The target was the potassium transporter TrkA from Halobacteria.

Target sequence: MSLSRPTGTDRAEEEPADYCVLSGDSVGSEIADRLHADGHDVQLLDVGPPVDDSREPQSPVVAELDGVPTVVVATRSDGRNLLLAQQAETRFDVDRVLVLVHDPPRLESFEAAGHEPVCATTALSDAVIDEL

Starting nanobody, numbered sequentially along the chain: QVQLVETGGGLVQPGGSLRLSCAASGFILDILYSGWARQVPGKGLEWVSYIFDDDSTYYQDSVKGRFTISRDNAKSTVYLQMNSLKPEDTAVYYCATLGLVRSIGGFEDSWGQGTQVTVSS

The predicted pose of the binder on its target:
């Protein structure tokens, strides 16, 4: 049985974060920092590769995604990002999932599969070109 | 498409080791992840391990520390090294890939035929 969605069984439901960022690198940390600086309540979850401590699970904290309006999936792997986006969209009650894509030719396929991608490589390259 | 062939299953005693191989052939445009799933008798299909396009990995808790997924891109092959095998690891193991389908957009799953692993005294 997959994790069940909490449904107000306690006196006070915990207020979900405005955003949850699924990441394991500095891009995700920076996204979370900027959202926080803009006044949002943000949770950052580390879903990147395991550290040298094999005791640490890599799974997102499932109960913390329910009721989150927006989830941002921002790992270094387009494949991991696809898997995480699918999990967020199918296992939880979230309004919107943005998913980072690093390889520009993959964008059309993410869109065709119904995901909402943001291309990291295009954004970075545009920023560099703007400085030249 | 992609054709996947698993090898390396068999009968092994508890505590033993097996190495599963998954050789891919055919036209492969862009693989986002590969992995191993298993069908344990009396249970549904469950994911065991993934290897992603950046070479990072994931393992389900029950196999972490005992199983290792790896990839040899020159051979188009994904491996699952299974150590310290337990009777509860008995299952049919399937290799799978998820790849890009540019001609129609979206993604396509490819699955092997499965290889039996039996861990028994």
């Amino acid at each position: 049985m997959s994790l069940s969605r909490p449904t107000g069984t306690d006196r006070a439901e915990e207020e979900p974060a405005d955003y949850c960022v699924l990441s394991g690198d500095s891009v995700g940390s920076e996204i979370a920092d900027r959202l926080h600086a803009d006044g949002h309540d943000v949770q950052l979850l580390d879903v990147g590769p395991p550290v040298d401590d094999s005791r640490e699970p890599q799974s997102p904290v499932v109960a913390e995604l329910d009721g989150v309006p927006t989830v941002v999936v921002a790992t270094r792997s387009d494949g991991r990002n696809l898997l995480l986006a699918q999990q967020a969209e199918t296992r939880f009650d979230v309004d919107r999932v943005l998913v980072l894509v690093h390889d520009p030719p993959r964008l059309e396929s993410f869109e065709a599969a119904g995901h909402e991608p943001v291309c990291a490589t295009t954004a970075l390259s545009d920023a560099v070109i703007d400085e030249l | 498409q992609v054709q996947l062939v698993e090898t390396g299953g068999g009968l092994v005693q508890p505590g033993g080791s097996l190495r599963l191989s998954c050789a891919a052939s055919g036209f492969i445009l862009d693989i986002l992840y590969s992995g191993w799933a298993r069908q344990v008798p009396g249970k549904g299909l469950e994911w065991v391990s993934y290897i992603f396009d950046d070479d990072s990995t994931y393992y389900q808790d029950s196999v972490k520390g005992r199983f290792t997924i790896s990839r040899d891109n020159a051979k188009s092959t994904v491996y699952l090294q299974m150590n310290s095998l337990k009777p509860e690891d008995t299952a049919v193991y399937y290799c799978a890939t998820l790849g890009l389908v540019r001609s129609i957009g979206g993604f396509e799953d490819s699955w092997g035929q499965g290889t039996q692993v039996t861990v028994s005294s």

All structures and binding effects described here, however plausible, were computed rather than measured.

The first candidate was S56G/L98F. In the binder, S56 of CDR2 lay against target P49 and hydrogen-bonded to target R80, while L98 of CDR3 rested on target L82. The pair was predicted to diminish binding. Glycine has no hydroxyl to offer R80, and phenylalanine found no lasting contact, so either edit could have been responsible.

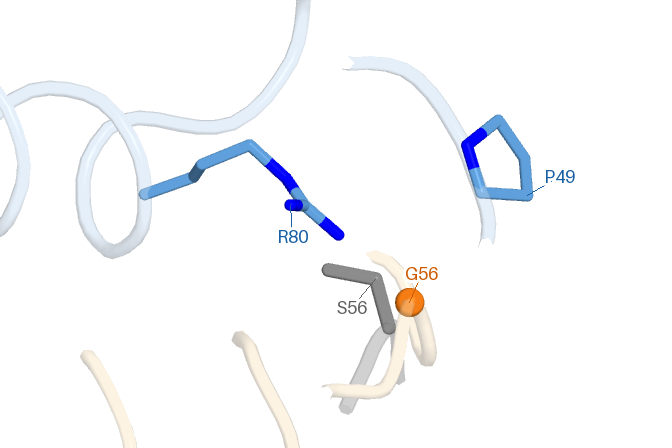
S56G beside target P49 and R80, with the old side chain gray, the new one orange and target residues blue. Throughout, dashed lines are the polar contacts of just the one model drawn; the text counts only contacts that most of the models share.

Next came L32N/Y50F/F52E. Binder L32, in CDR1, nestled against target G79, L82, R106 and F110. In CDR2, Y50 touched target L83, and F52 covered target G79, R80 and L83. These edits were predicted to be severely damaging, and no reliable bound arrangement emerged. Putting an amide and a charge on a largely hydrophobic surface was probably costly.

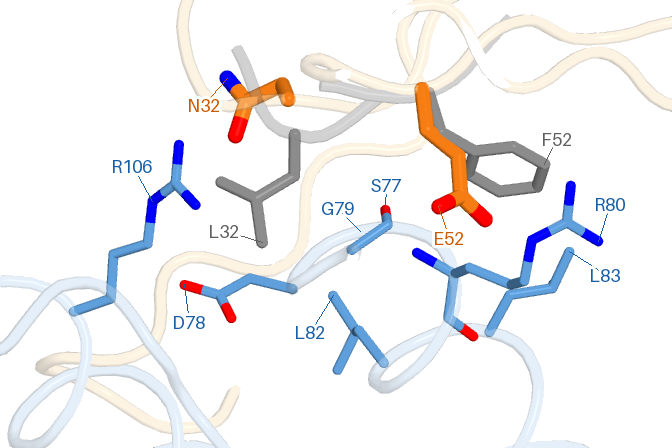
F52E and L32N laid onto the earlier pose, near target G79, R80, L82, L83 and R106.

D30E lengthened a CDR1 side chain that formed a salt bridge with target R106 and lay near the like-charged target D103. Binding was predicted to diminish. The salt bridge survived, but binder L32 lost its packing on target F110, and binder D53 its packing on target S77. The extra methylene may have nudged these neighbors out of place.

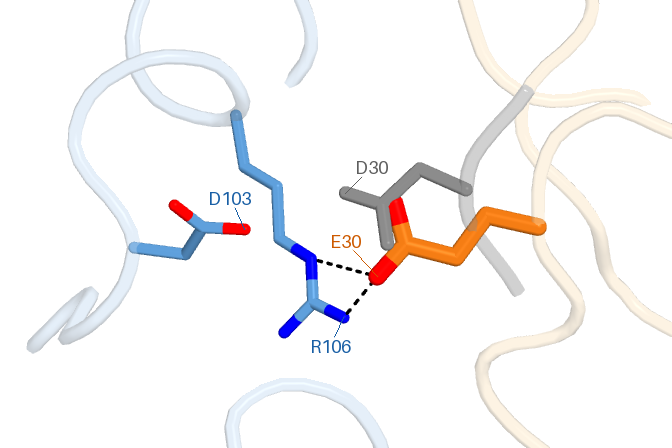
D30E with target D103 and R106.

R102Q removed a charge from a CDR3 residue with no lasting target contact. It was predicted to be tolerated, with essentially no change. Glutamine also stayed clear of the target, which probably explained the indifference, and the starting nanobody remained the best design so far.

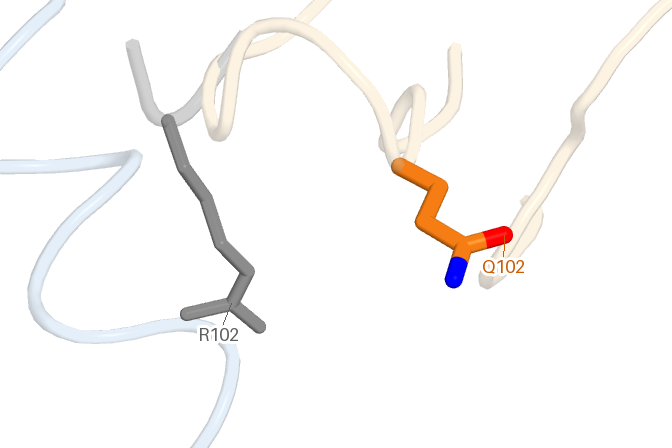
R102Q, with the old binder laid onto the new pose and no target residue close enough to draw.

L32W/F107D altered two binder residues that shared target L82 and F110, with F107 of CDR3 also reaching target S109 and A113. The combination was predicted to diminish binding sharply and gave no dependable pose. Tryptophan may have been too bulky, and aspartate poorly suited to a greasy patch, but their effects could not be separated.

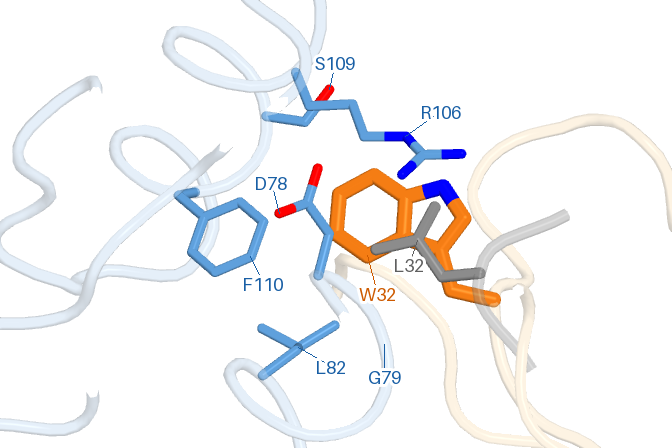
L32W among target G79, L82, R106 and F110.

L32F alone placed an aromatic ring where leucine had fitted among target G79, L82, R106 and F110. This too was predicted to be highly damaging, with no credible pose. Since phenylalanine is also hydrophobic, the site appeared to need leucine's size and branched shape as well as its chemistry.

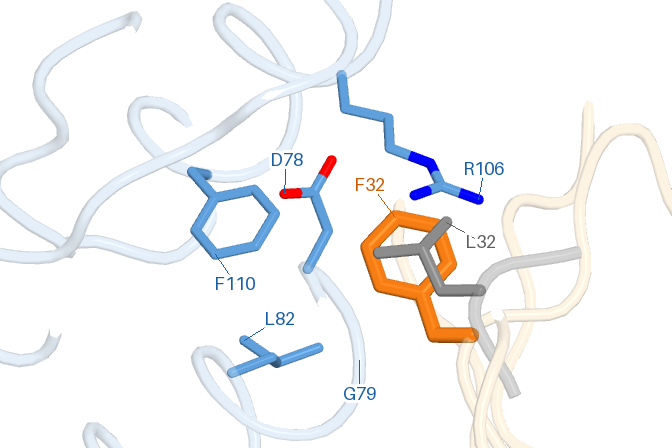
L32F among target G79, L82, R106 and F110.

In Y33L/G105N, the binder's CDR1 tyrosine had lain on target G79 and L83, while its CDR3 glycine only grazed target S109 and A112. The candidate was predicted to boost binding and became the best design so far. Both new residues made only glancing contact. Binder D53 gained packing on target D78, but binder L32 and Y50 left target F110 and L83, respectively. The contacts did not explain the gain.

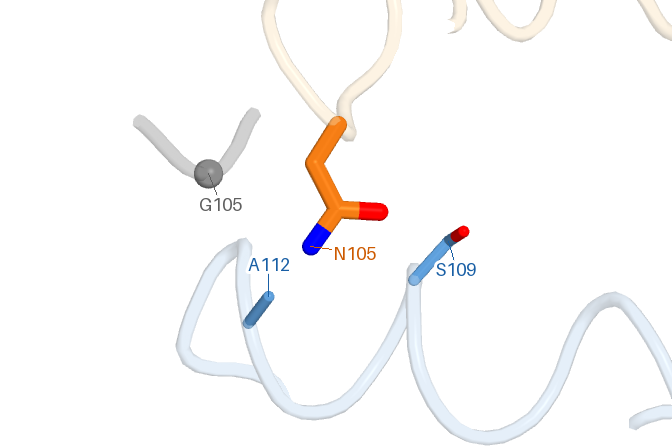
G105N near target S109 and A112, with the old binder laid onto the new pose.

With both edits carried forward, L98T shortened a binder leucine that now rested on target L83. The edit was predicted to be damaging. Threonine only brushed target L82, and new packing by binder L100 and F107 did not make up the difference. A small polar side chain probably covered the target's leucines less well.

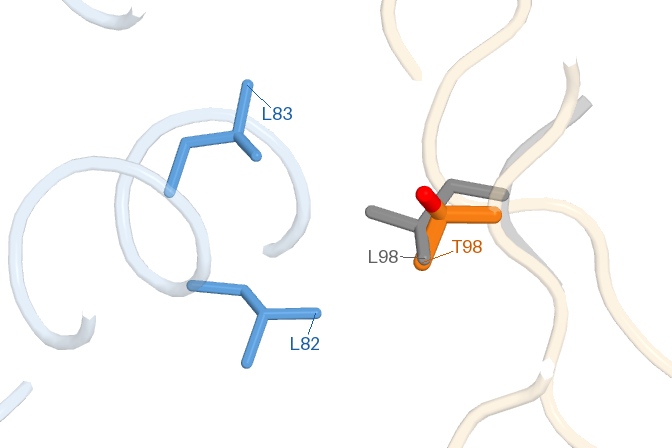
L98T with target L82 and L83.

Y50F/F107L removed the hydroxyl from binder Y50, then touching target P50, and the ring from binder F107, which lay across target L82, S109 and F110. A large drop in binding was predicted, and the complex could not be modelled reliably. Leucine may have filled the site less well, although the lost hydroxyl could also have mattered.

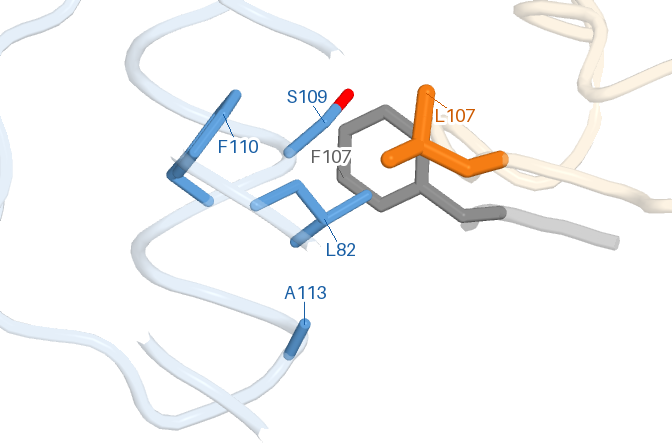
F107L laid onto the earlier pose, with target L82, S109, F110 and A113.

G106R put a long, charged side chain on a CDR3 glycine that had no stable contact with the target. It was predicted to be advantageous and joined the best design so far. The arginine made no lasting contact either, but the pose shifted: binder L100 gained packing on target R106 and S109, and binder N105 on target S109. Replacing a flexible glycine may have helped indirectly by reshaping the loop.

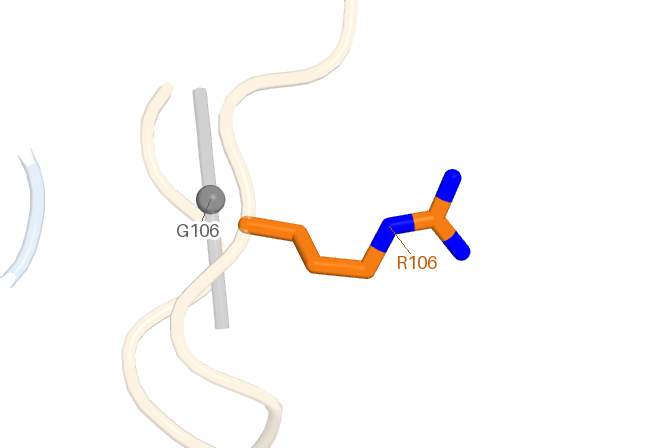
G106R, with no target residue close enough to draw.

F52Y/L98Y/F107W enlarged three binder side chains. F52 had contacted target S77, G79 and R80; L98, target L82 and L83; and F107, target L82, S109, F110 and A113. Together they were predicted to diminish binding greatly. Y98 added a hydrogen bond to target Q86, but Y52 lost target S77, W107 lost target A113, and binder L100 came away from the target. The added bulk probably disturbed the fit.

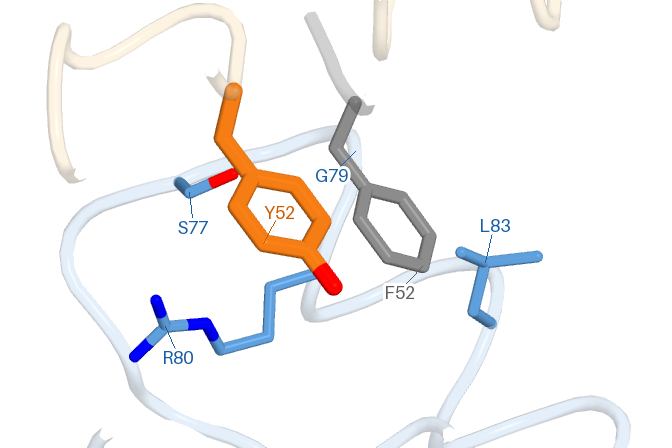
F52Y with target S77, G79, R80 and L83.

L33M/F52I/L98I kept each position hydrophobic. Binder L33 had skimmed target L83, F52 had covered target S77, G79 and R80, and L98 had met target L82 and L83. The set was predicted to be very damaging, leaving no trustworthy pose. Shape again seemed to matter, since isoleucine branches close to the backbone and lacks a flat ring, but no edit was isolated.

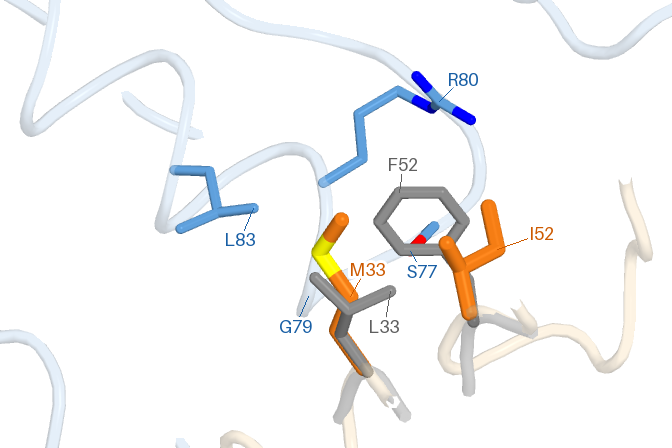
F52I and L33M laid onto the earlier pose, near target S77, G79, R80 and L83.

D53G removed a CDR2 carboxylate that hydrogen-bonded to target S77 and the backbone of target D78 and G79, and formed a salt bridge with target R106. This single edit was predicted to diminish binding drastically. Glycine held no contact, and the nanobody adopted a different pose. The aspartate probably anchored the complex at the start of a target helix, where exposed backbone amides suit a negative charge, even beside acidic D78.

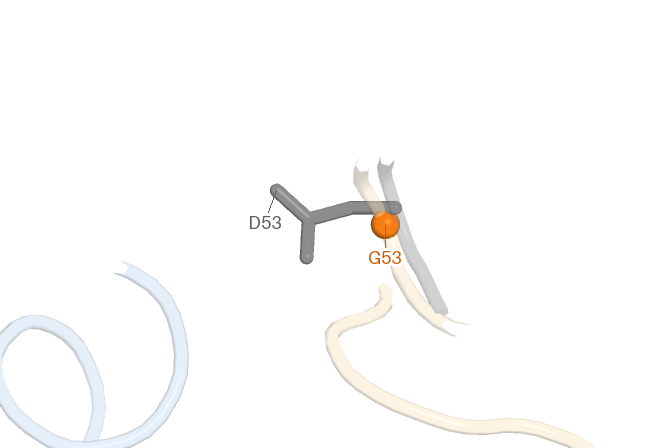
D53G, with the old binder laid onto the new pose and no target residue close enough to draw.

In L33Y/Y58D/R102P, binder L33 had barely reached target L83, and Y58 had no lasting contact. Binder R102 by now formed a salt bridge with target D103 and a hydrogen bond to the backbone of target P105. The candidate was predicted to be strongly damaging and yielded no convincing pose. Proline would remove those bonds and could distort CDR3, though the other edits may have contributed.

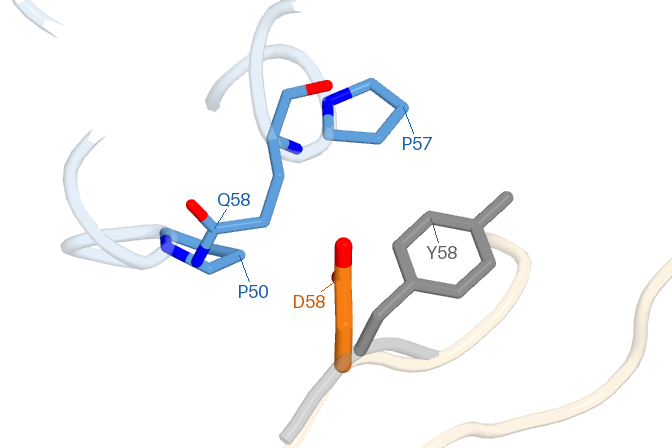
Y58D laid onto the earlier pose, near target P50, P57 and Q58.

I31V/L33Y/L100I changed binder I31 and L33, which lightly touched target R106 and L83 respectively, and binder L100, which lay against target R106 and S109. It was predicted to boost binding and was kept. V31 and I100 had the same partners as before, while the restored Y33 again covered target G79 and L83. Binder L32 regained target L82 and F110, and binder Y50 regained target L83. This fuller hydrophobic packing may have outweighed a few losses elsewhere, although no single edit could be credited.

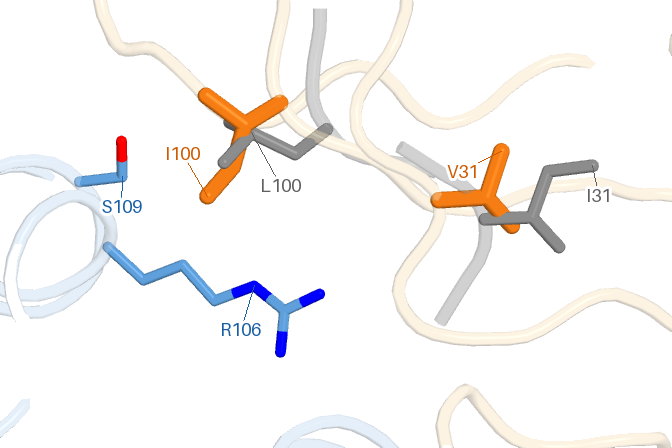
L100I and I31V with target R106 and S109.

That candidate was the best overall. It differed from the start by I31V/L100I/G105N/G106R and was predicted to bind far better, with a confidently modelled interface.

Final sequence: QVQLVETGGGLVQPGGSLRLSCAASGFILDVLYSGWARQVPGKGLEWVSYIFDDDSTYYQDSVKGRFTISRDNAKSTVYLQMNSLKPEDTAVYYCATLGIVRSINRFEDSWGQGTQVTVSS

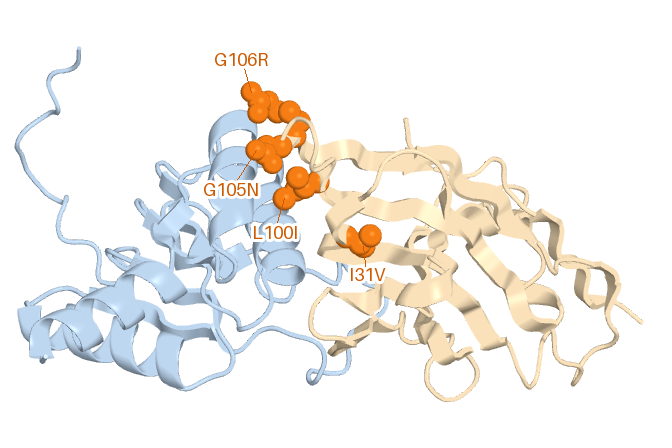
The final complex, with the target pale blue, the binder pale orange and side chains that differ from the start as orange spheres.

The predictions favored a closely fitted hydrophobic cover over target G79, L82, L83 and F110, supplied by binder L32, Y33, Y50, F52, L98 and F107. The case for leucine was clearest at 32 and 98, while the rings at 50, 52 and 107 were only ever changed alongside other edits. Polar anchoring was best served by short acids at binder 53 and 30, both paired with target R106, while binder S56 hydrogen-bonded to target R80. CDR3 offered room for change: in the final model, binder I100 lay on target R106 and S109, N105 hydrogen-bonded to target E108 and S109, and the binder's own R106 rested on target A112. The predictions argued against removing D53, lengthening D30, or putting bulkier or polar side chains at the center of the hydrophobic patch.